# Mutating a minibinder against a GntR family transcriptional regulator

The target is a bacterial GntR family transcriptional regulator.

Target sequence: MAKQKKFMQIYEAMKEDILNGQIQYGEQITYEHDLVQLYQSSRATVRKALDLLALAGMIQKIHGTGSLVISQEVTEFPFSALVRFHEM

Starting binder: SEESEEAEEAFKRYLKRQKKRFMDLIEEIIEMLEEEGDEEAAEVLREIARKIAKAFKMVMEYFEKFELSSEQVERIRDYIDDRVEVAERLKNQ

Here is the predicted structure of the unmutated complex.
């Protein structure tokens, strides 16, 4: 049945892996070509899923290197880490 | 100081401008997805948009109560600019 588009399937699968800790905070997501093979999809489809994860605030793309997991929660602003207003 | 207050107000204007830009981009993407029949993806983006709007509100409320350092402002700018850039890429796909 299906009928969820492939990029959404990849997004939800990777989001679940981040949420349940199979891909941990600070861990580098494998490269696009490996994801193409893993999910049997196109490069454009993989990129769209990764862009959606980045928009959700769960990963950050690093040009030429790949993506890092920066949050295990959807779109939560990492306020404490960015602001450090109670530094001692 | 007067210079610190001016910098804070400039940053607040930046936050409002970037929030508007981000929400306009997301709305365009949602409309494109709906036109393509991708209602499930559009709903995911609506959820993301709601959480990001809440995050912008929280940042604004924080800076009504606390002074900003240059380092704090820069880290928040970098984060927000990156999110807007991702939305721009996603729209252009």

Every structure and outcome here comes from computational prediction, not from measurement.

1. Y79F, in the binder's third helix, leaves predicted binding about the same. Tyrosine lies against the target's Phe77, Pro78 and Leu82, while phenylalanine, the same ring without a hydroxyl, meets Phe77 and Phe79. Nearby, binder Asp82 gains a hydrogen bond to target Gln60, and binder Arg75 loses its packing against target Leu82. The trade appears even, and the starting design remains the reference, the best so far against which each step is judged.

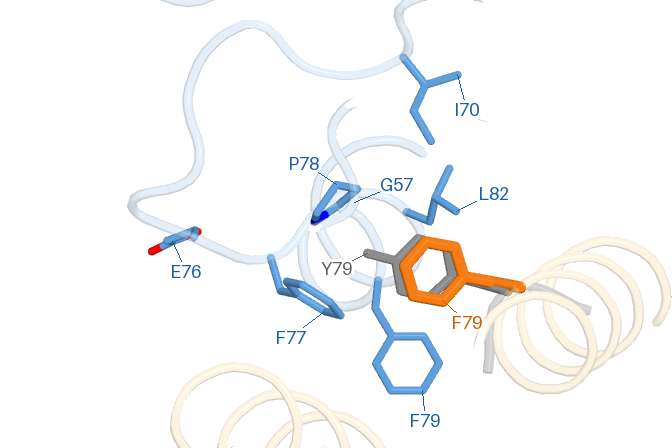
Y79F near target Phe77, Pro78, Phe79 and Leu82, with the old side chain gray, the new one orange and target residues blue. Each close-up shows one of several predicted models, with close polar atoms joined by dashes; the discussion ignores those that don't recur across predictions.

2. With E40D and V59F, both in helix 2, the modelled interface holds level. The shorter aspartate gives up Glu40's hydrogen bond to target Gln4, but also eases a like-charge approach to target Glu12. Phenylalanine keeps Val59's contacts with target Phe77 and Phe79 and reaches Leu82 too. Gains and losses may cancel, and neither mutation is kept.

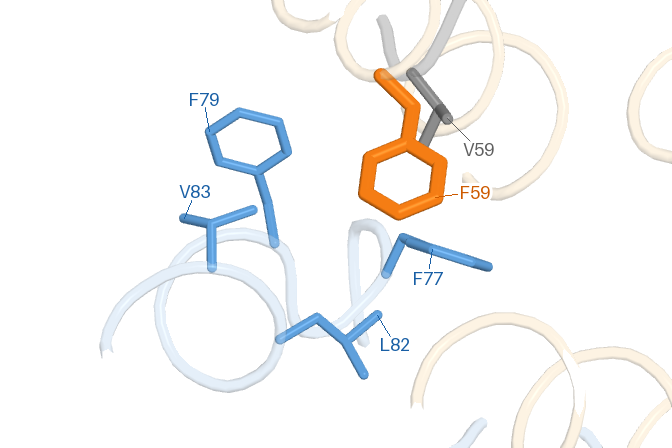
V59F beside the target's Phe77, Phe79, Leu82 and Val83.

3. L33E in helix 1 comes with R83Q in helix 3, and the design is predicted to bind better. Leu33 has no steady partner on the target, whereas glutamate forms a salt bridge with target Lys48. Arg83 hydrogen-bonds to the target backbone at Ala54, and glutamine does so at Leu55. The new charge pair is a plausible cause, though this step cannot separate the mutations. Both enter the reference.

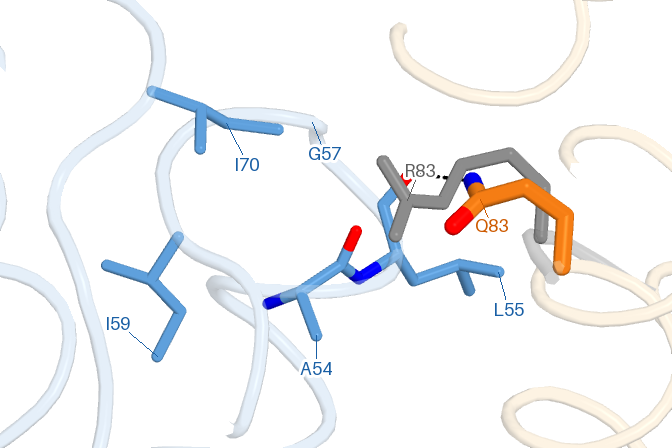
R83Q with target Ala54, Leu55 and Gly57.

4. F22L changes helix 1, and the modelled interface improves. Phenylalanine rests against target Leu55, which the smaller leucine only grazes. Binder Ile26 now settles against that same Leu55 and binder Val44 against target Met8, while some contacts elsewhere fade. Removing the ring may let its neighbours seat better, although the contacts give no firm explanation. Leu22 is carried forward.

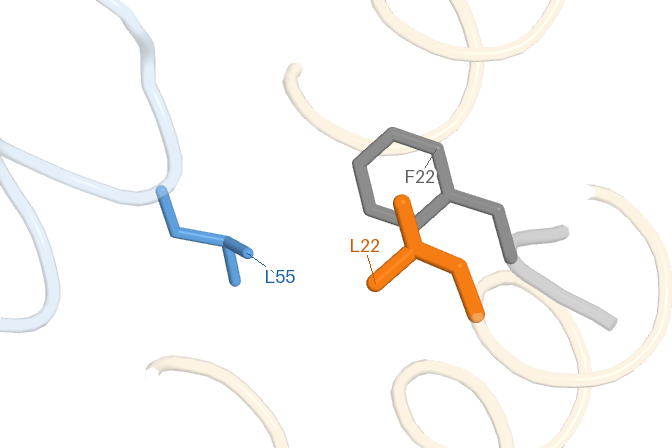
F22L next to the target's Leu55.

5. The helix 2 pair V44F and A55V is predicted to bind far worse. Val44 fits against target Met8 and Tyr11. Phenylalanine keeps Tyr11 but exchanges Met8 for target Leu52, which binder Leu45 stops contacting. Valine at 55 adds target Pro78 to alanine's contact with Phe77. Extra bulk at either site could be pushing the helix out of position, and both mutations are dropped.

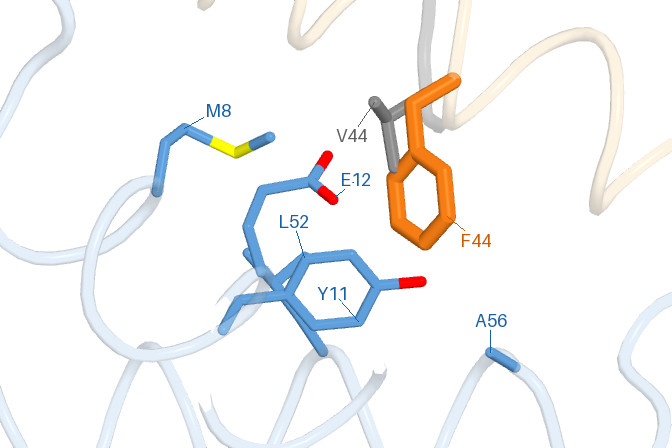
V44F among target Met8, Tyr11 and Leu52.

6. After Y62E, late in helix 2, predicted binding is better. Tyrosine leans on target Phe79, while the glutamate has no consistent target contact in this model, so the contacts do not explain the gain. A charged side chain may simply suit a partly exposed position better than a large ring. Glu62 joins the reference.

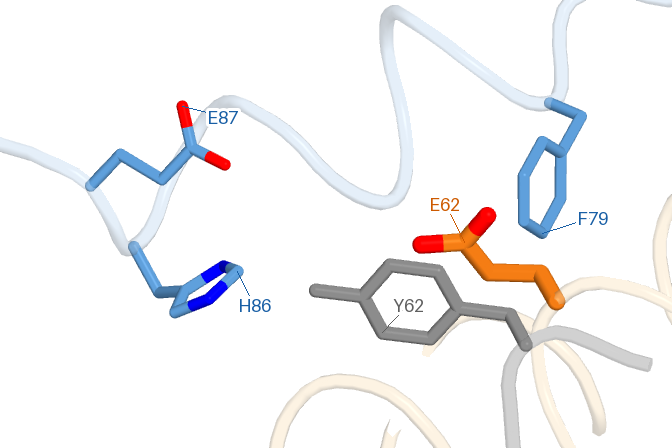
Y62E with the target's Phe79, His86 and Glu87.

7. Combining E40D in helix 2 with Q83M in helix 3 makes no appreciable difference to the modelled interface. Aspartate again loses both the hydrogen bond to target Gln4 and the close approach to target Glu12. Methionine cannot make Gln83's hydrogen bond to the target's Leu55 backbone, but its nonpolar contacts with target Leu55 and Phe77 may compensate. The reference stays as it is.

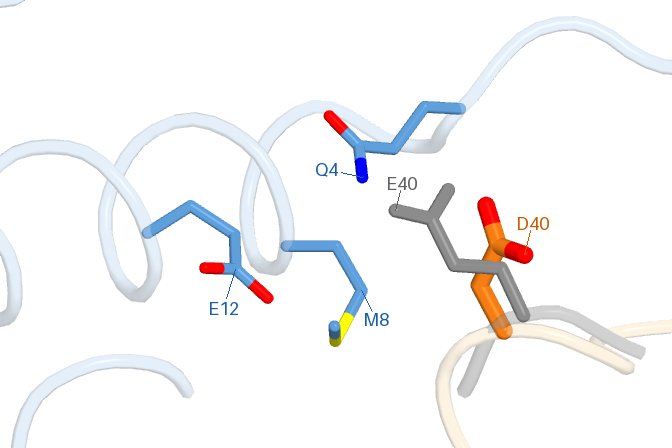
E40D near target Gln4, Met8 and Glu12.

8. K51R in helix 2 is paired with V86A in helix 3, and the modelled interface deteriorates. Lysine contacts target Thr75, and arginine shifts to Val74. Val86 nestles among target Asp51, Ala54 and Leu55, whereas alanine hardly reaches Asp51 and Ala54. Binder Leu90 also loses target Leu55. Thinner packing on this target helix is a likely cause, though the pair alone cannot prove it. Neither mutation is retained.

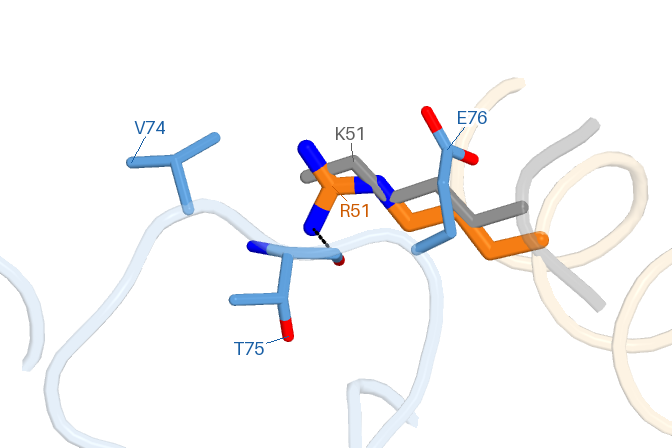
K51R alongside the target's Val74, Thr75 and Glu76.

9. A design with S69P, in the loop before helix 3, and Y79H, within that helix, is predicted to bind worse. Serine has no lasting target contact, and proline only brushes target His86. Histidine keeps Tyr79's contact with target Pro78 and adds Phe79, but loses Phe77 and Leu82. A smaller, more polar ring may suit this oily patch less well than tyrosine or phenylalanine, or proline may strain the loop. Both are discarded.

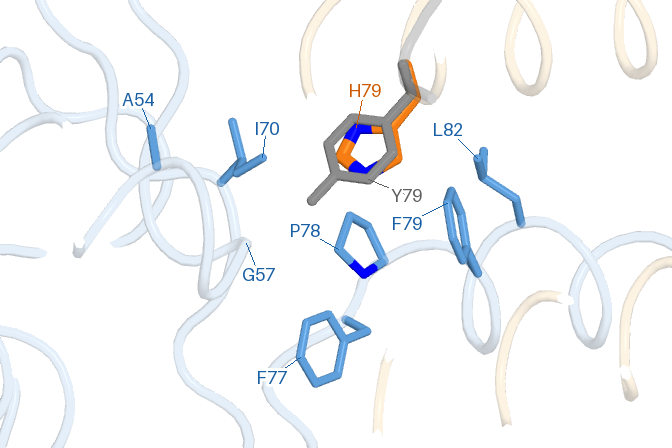
Y79H amid target Phe77, Pro78, Phe79 and Leu82.

10. D82N in helix 3 leaves predicted binding essentially unchanged. Aspartate and asparagine both make only glancing contact with target Gln60, suggesting that the charge matters little here. Elsewhere, binder Ile52 slips off target Leu55, and binder Arg89 is no longer close to the similarly charged target Lys61. The reference keeps Asp82.

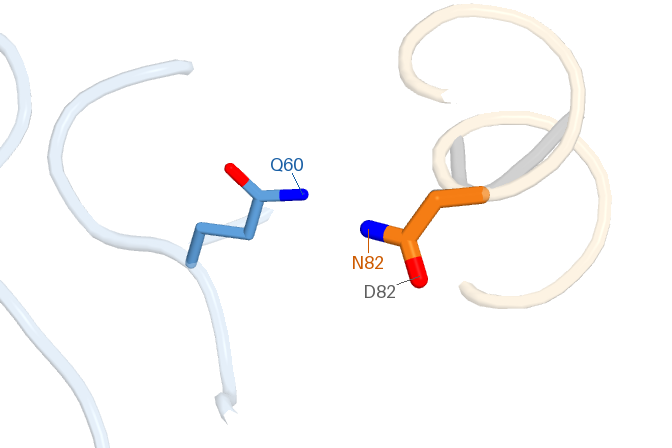
D82N beside the target's Gln60.

11. With V86F in helix 3 and Q93W at the binder's C-terminus, the modelled interface deteriorates sharply. Phenylalanine retains valine's contact with target Ala54, but leaves Asp51 and Leu55 for Lys61. Tryptophan lies against target Ala44 and Lys48, without Gln93's hydrogen bond to target Asp51. Large rings may fit this surface poorly, and a new salt bridge from binder Glu33 to target Lys5 does not rescue the design. The pair is set aside.

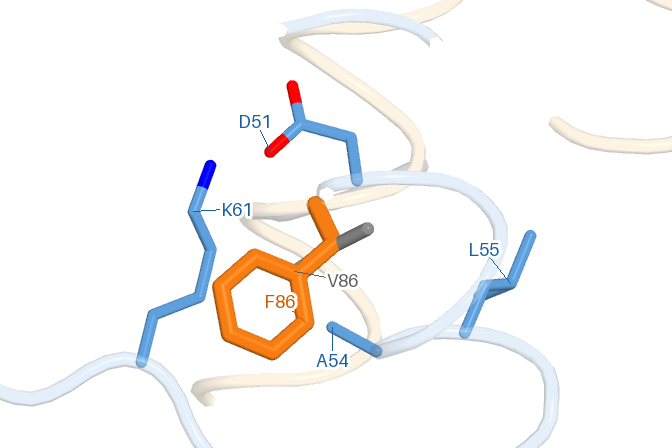
V86F with target Asp51, Ala54, Leu55 and Lys61.

12. K51R on its own is predicted to bind about as well as the reference. Arginine preserves lysine's positive charge and its contact with target Thr75, and also reaches Val74. It is not adopted at this step, but its neutrality points to V86A as the likely source of the loss in step 8.

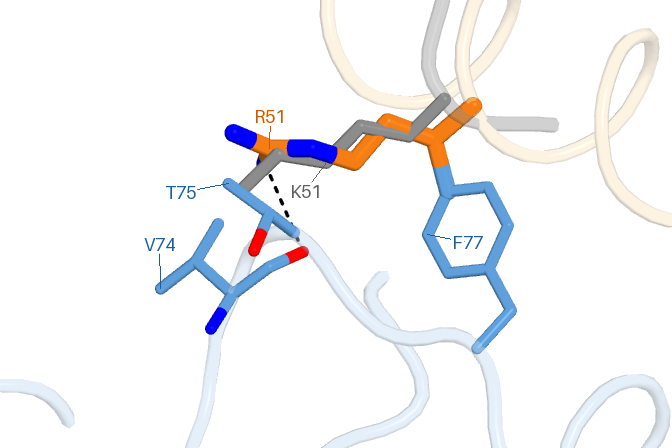
K51R near the target's Val74, Thr75 and Phe77.

13. E33N in helix 1 and V44I in helix 2 together make predicted binding worse. Uncharged asparagine forfeits Glu33's salt bridge with target Lys48 and merely skims target Phe7. Isoleucine keeps valine's contacts with target Met8 and Tyr11, but binder Glu40 loses target Met8 and binder Ile48 loses target Leu52. The missing charge pair, crowding around position 44, or both could be responsible. Glu33 and Val44 stay.

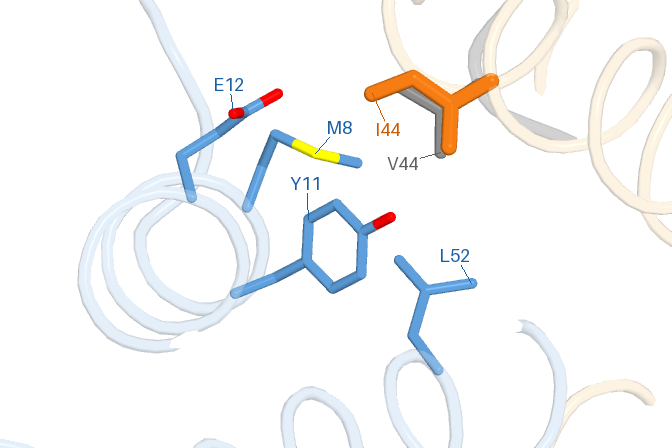
V44I surrounded by target Met8, Tyr11, Glu12 and Leu52.

14. A55G in helix 2 yields a modelled interface on a par with the reference. Alanine's methyl group sits against target Phe77, while glycine has only faint contact with target Phe77 and Phe79. The methyl seems dispensable, but removing it brings no clear benefit here, so the reference is unchanged.

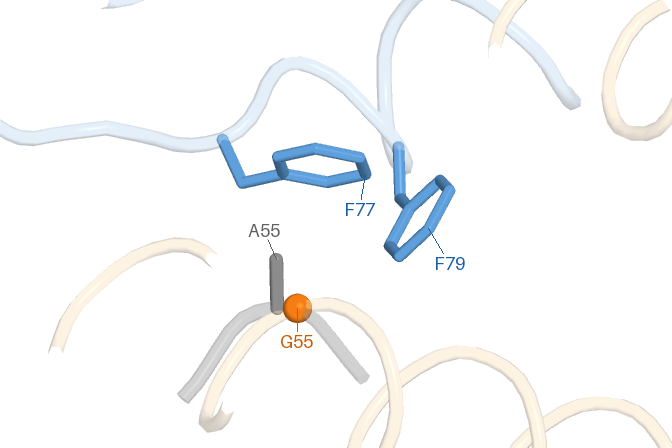
A55G facing the target's Phe77 and Phe79.

15. I48L, also in helix 2, has little effect on predicted binding. Isoleucine touches target Leu52, Leu55 and Ala56. Leucine, equal in size but differently branched, holds Leu55 and Ala56, while binder Ile80 picks up target Phe77. The site appears to accept either hydrophobic shape, and Ile48 remains.

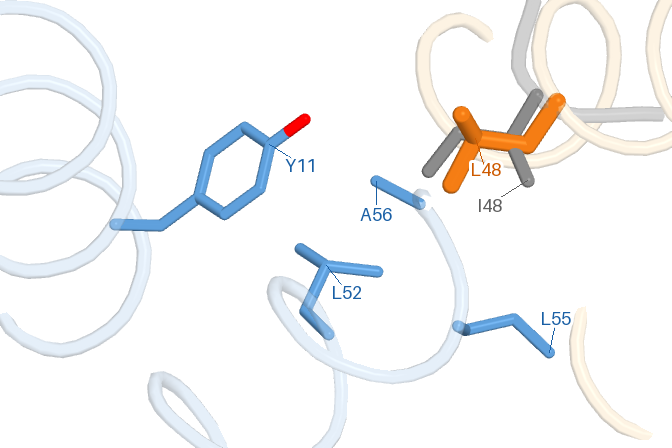
I48L among target Tyr11, Leu52, Leu55 and Ala56.

16. When K51R and A55G are made together in helix 2, the modelled interface improves. Arginine trades lysine's contact with target Thr75 for Val74 and Glu76, and glycine only lightly touches target Glu76 and Phe77. Binder Lys54 now meets target Glu76, and binder Val59 and Ile76 close in on target Phe77, the ring that Ala55 previously rested against. Neither mutation helps alone, so the gain appears cooperative: glycine may make room for the target loop to settle while arginine supports its new position. Both are kept.

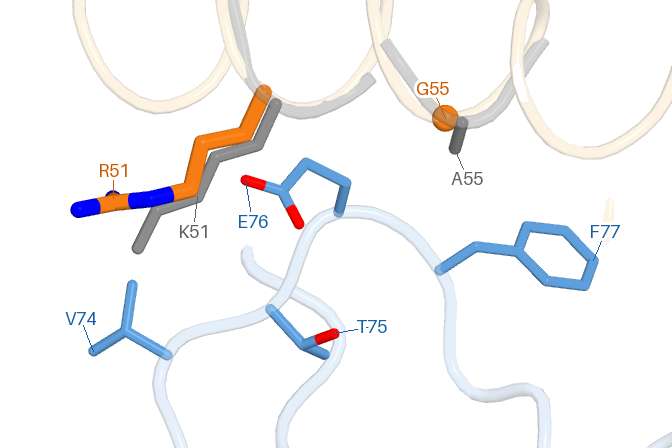
K51R and A55G along the target's Val74, Thr75, Glu76 and Phe77.

17. Adding L45M and E62F to helix 2 gives a design predicted to bind worse. Leucine contacts target Leu52, whereas methionine moves to Leu55. Glu62 lies against target Phe79 in the current reference, and phenylalanine extends that contact to Val83. Binder Glu33 and Glu36 lose their salt bridges to target Lys48 and Lys5, respectively, though binder Asp38 gains one to Lys5. A penalty for a ring at 62 would agree with step 6, but methionine could equally be at fault. Neither is carried forward.

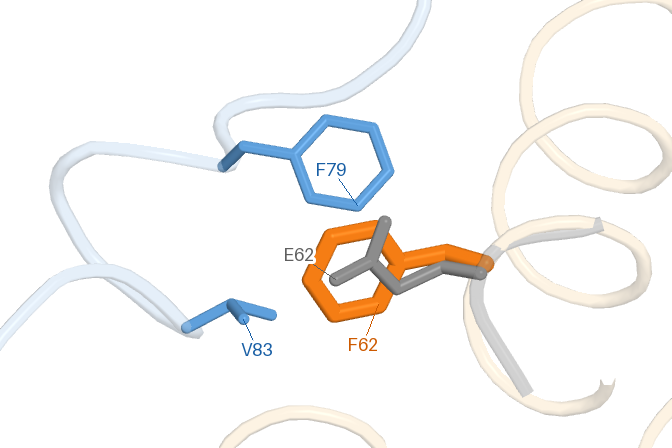
E62F next to target Phe79 and Val83.

18. L68M, in the loop before helix 3, accompanies Q83K in that helix, and the modelled interface deteriorates. Methionine makes fuller contact with target Val83 than leucine does, and lysine keeps glutamine's hydrogen bond to the target's Leu55 backbone. Those contacts do not account for the decline. It may arise nearby, where binder Met58 and Ile76 part from target Phe79 and Phe77, respectively. The reference stands.

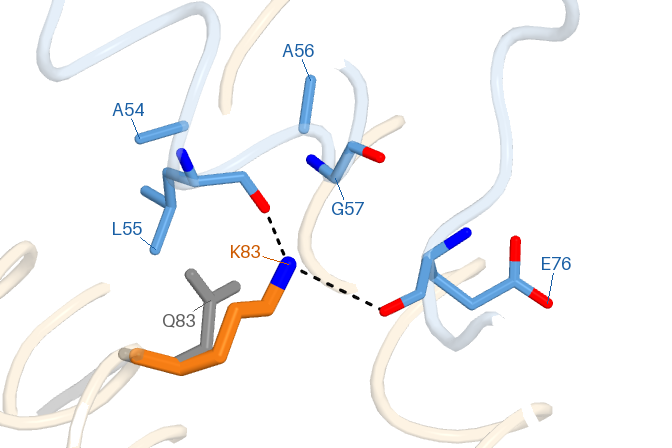
Q83K with the target's Ala54, Leu55, Ala56 and Glu76.

The best design overall comes from step 16 and carries F22L, L33E, K51R, A55G, Y62E and R83Q. It is predicted to bind far better than the starting binder, and its interface is modelled with confidence.

Final binder: SEESEEAEEAFKRYLKRQKKRLMDLIEEIIEMEEEEGDEEAAEVLREIARRIAKGFKMVMEEFEKFELSSEQVERIRDYIDDQVEVAERLKNQ

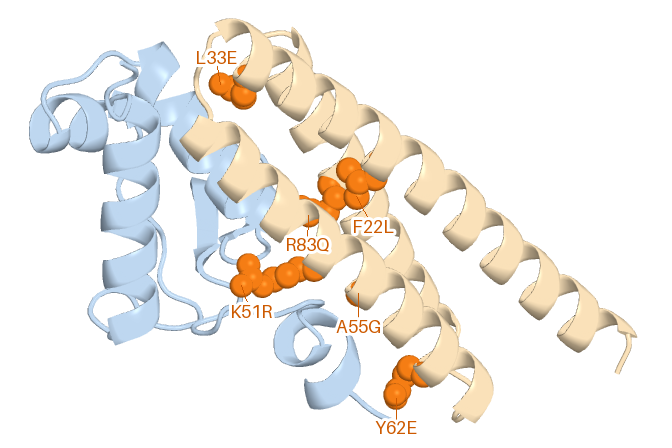
The final complex, with the target pale blue, the binder pale orange and side chains that differ from the start as orange spheres.

## What this target wants from a binder

The predictions favor medium-sized hydrophobic side chains against the target's helices. Binder Ile26, Ile48, Ile52, Val86 and Leu90 gather around target Leu55, binder Leu45 covers target Leu52, and binder Val44 meets target Met8 and Tyr11. Leucine also serves at 48, but valine is the best-supported choice at 44 and 86.

The target's exposed Phe77 is covered by binder Val59, Ile76 and Tyr79, with phenylalanine an acceptable substitute for the tyrosine. Beside this target loop, the models prefer binder Arg51 and Gly55 as a pair. They also prefer leucine at binder position 22 and glutamate at 62 to the original aromatic rings.

Around this core, the favored design offers complementary polar groups. Binder Glu33, Glu36 and Arg89 pair with target Lys48, Lys5 and Asp51, respectively, and binder Gln72, Arg75 and Gln83 hydrogen-bond to the target backbone.

The evidence on what to avoid comes mostly from paired mutations, so individual blame is tentative. The largest predicted losses follow added bulk at binder positions 44 and 55, or at 86 and 93. Designs with alanine at 86, histidine at 79, lysine at 83, phenylalanine at 62 or asparagine at 33 also fare worse. Overall, the predictions favor a snug fit and intact charge pairs over larger side chains.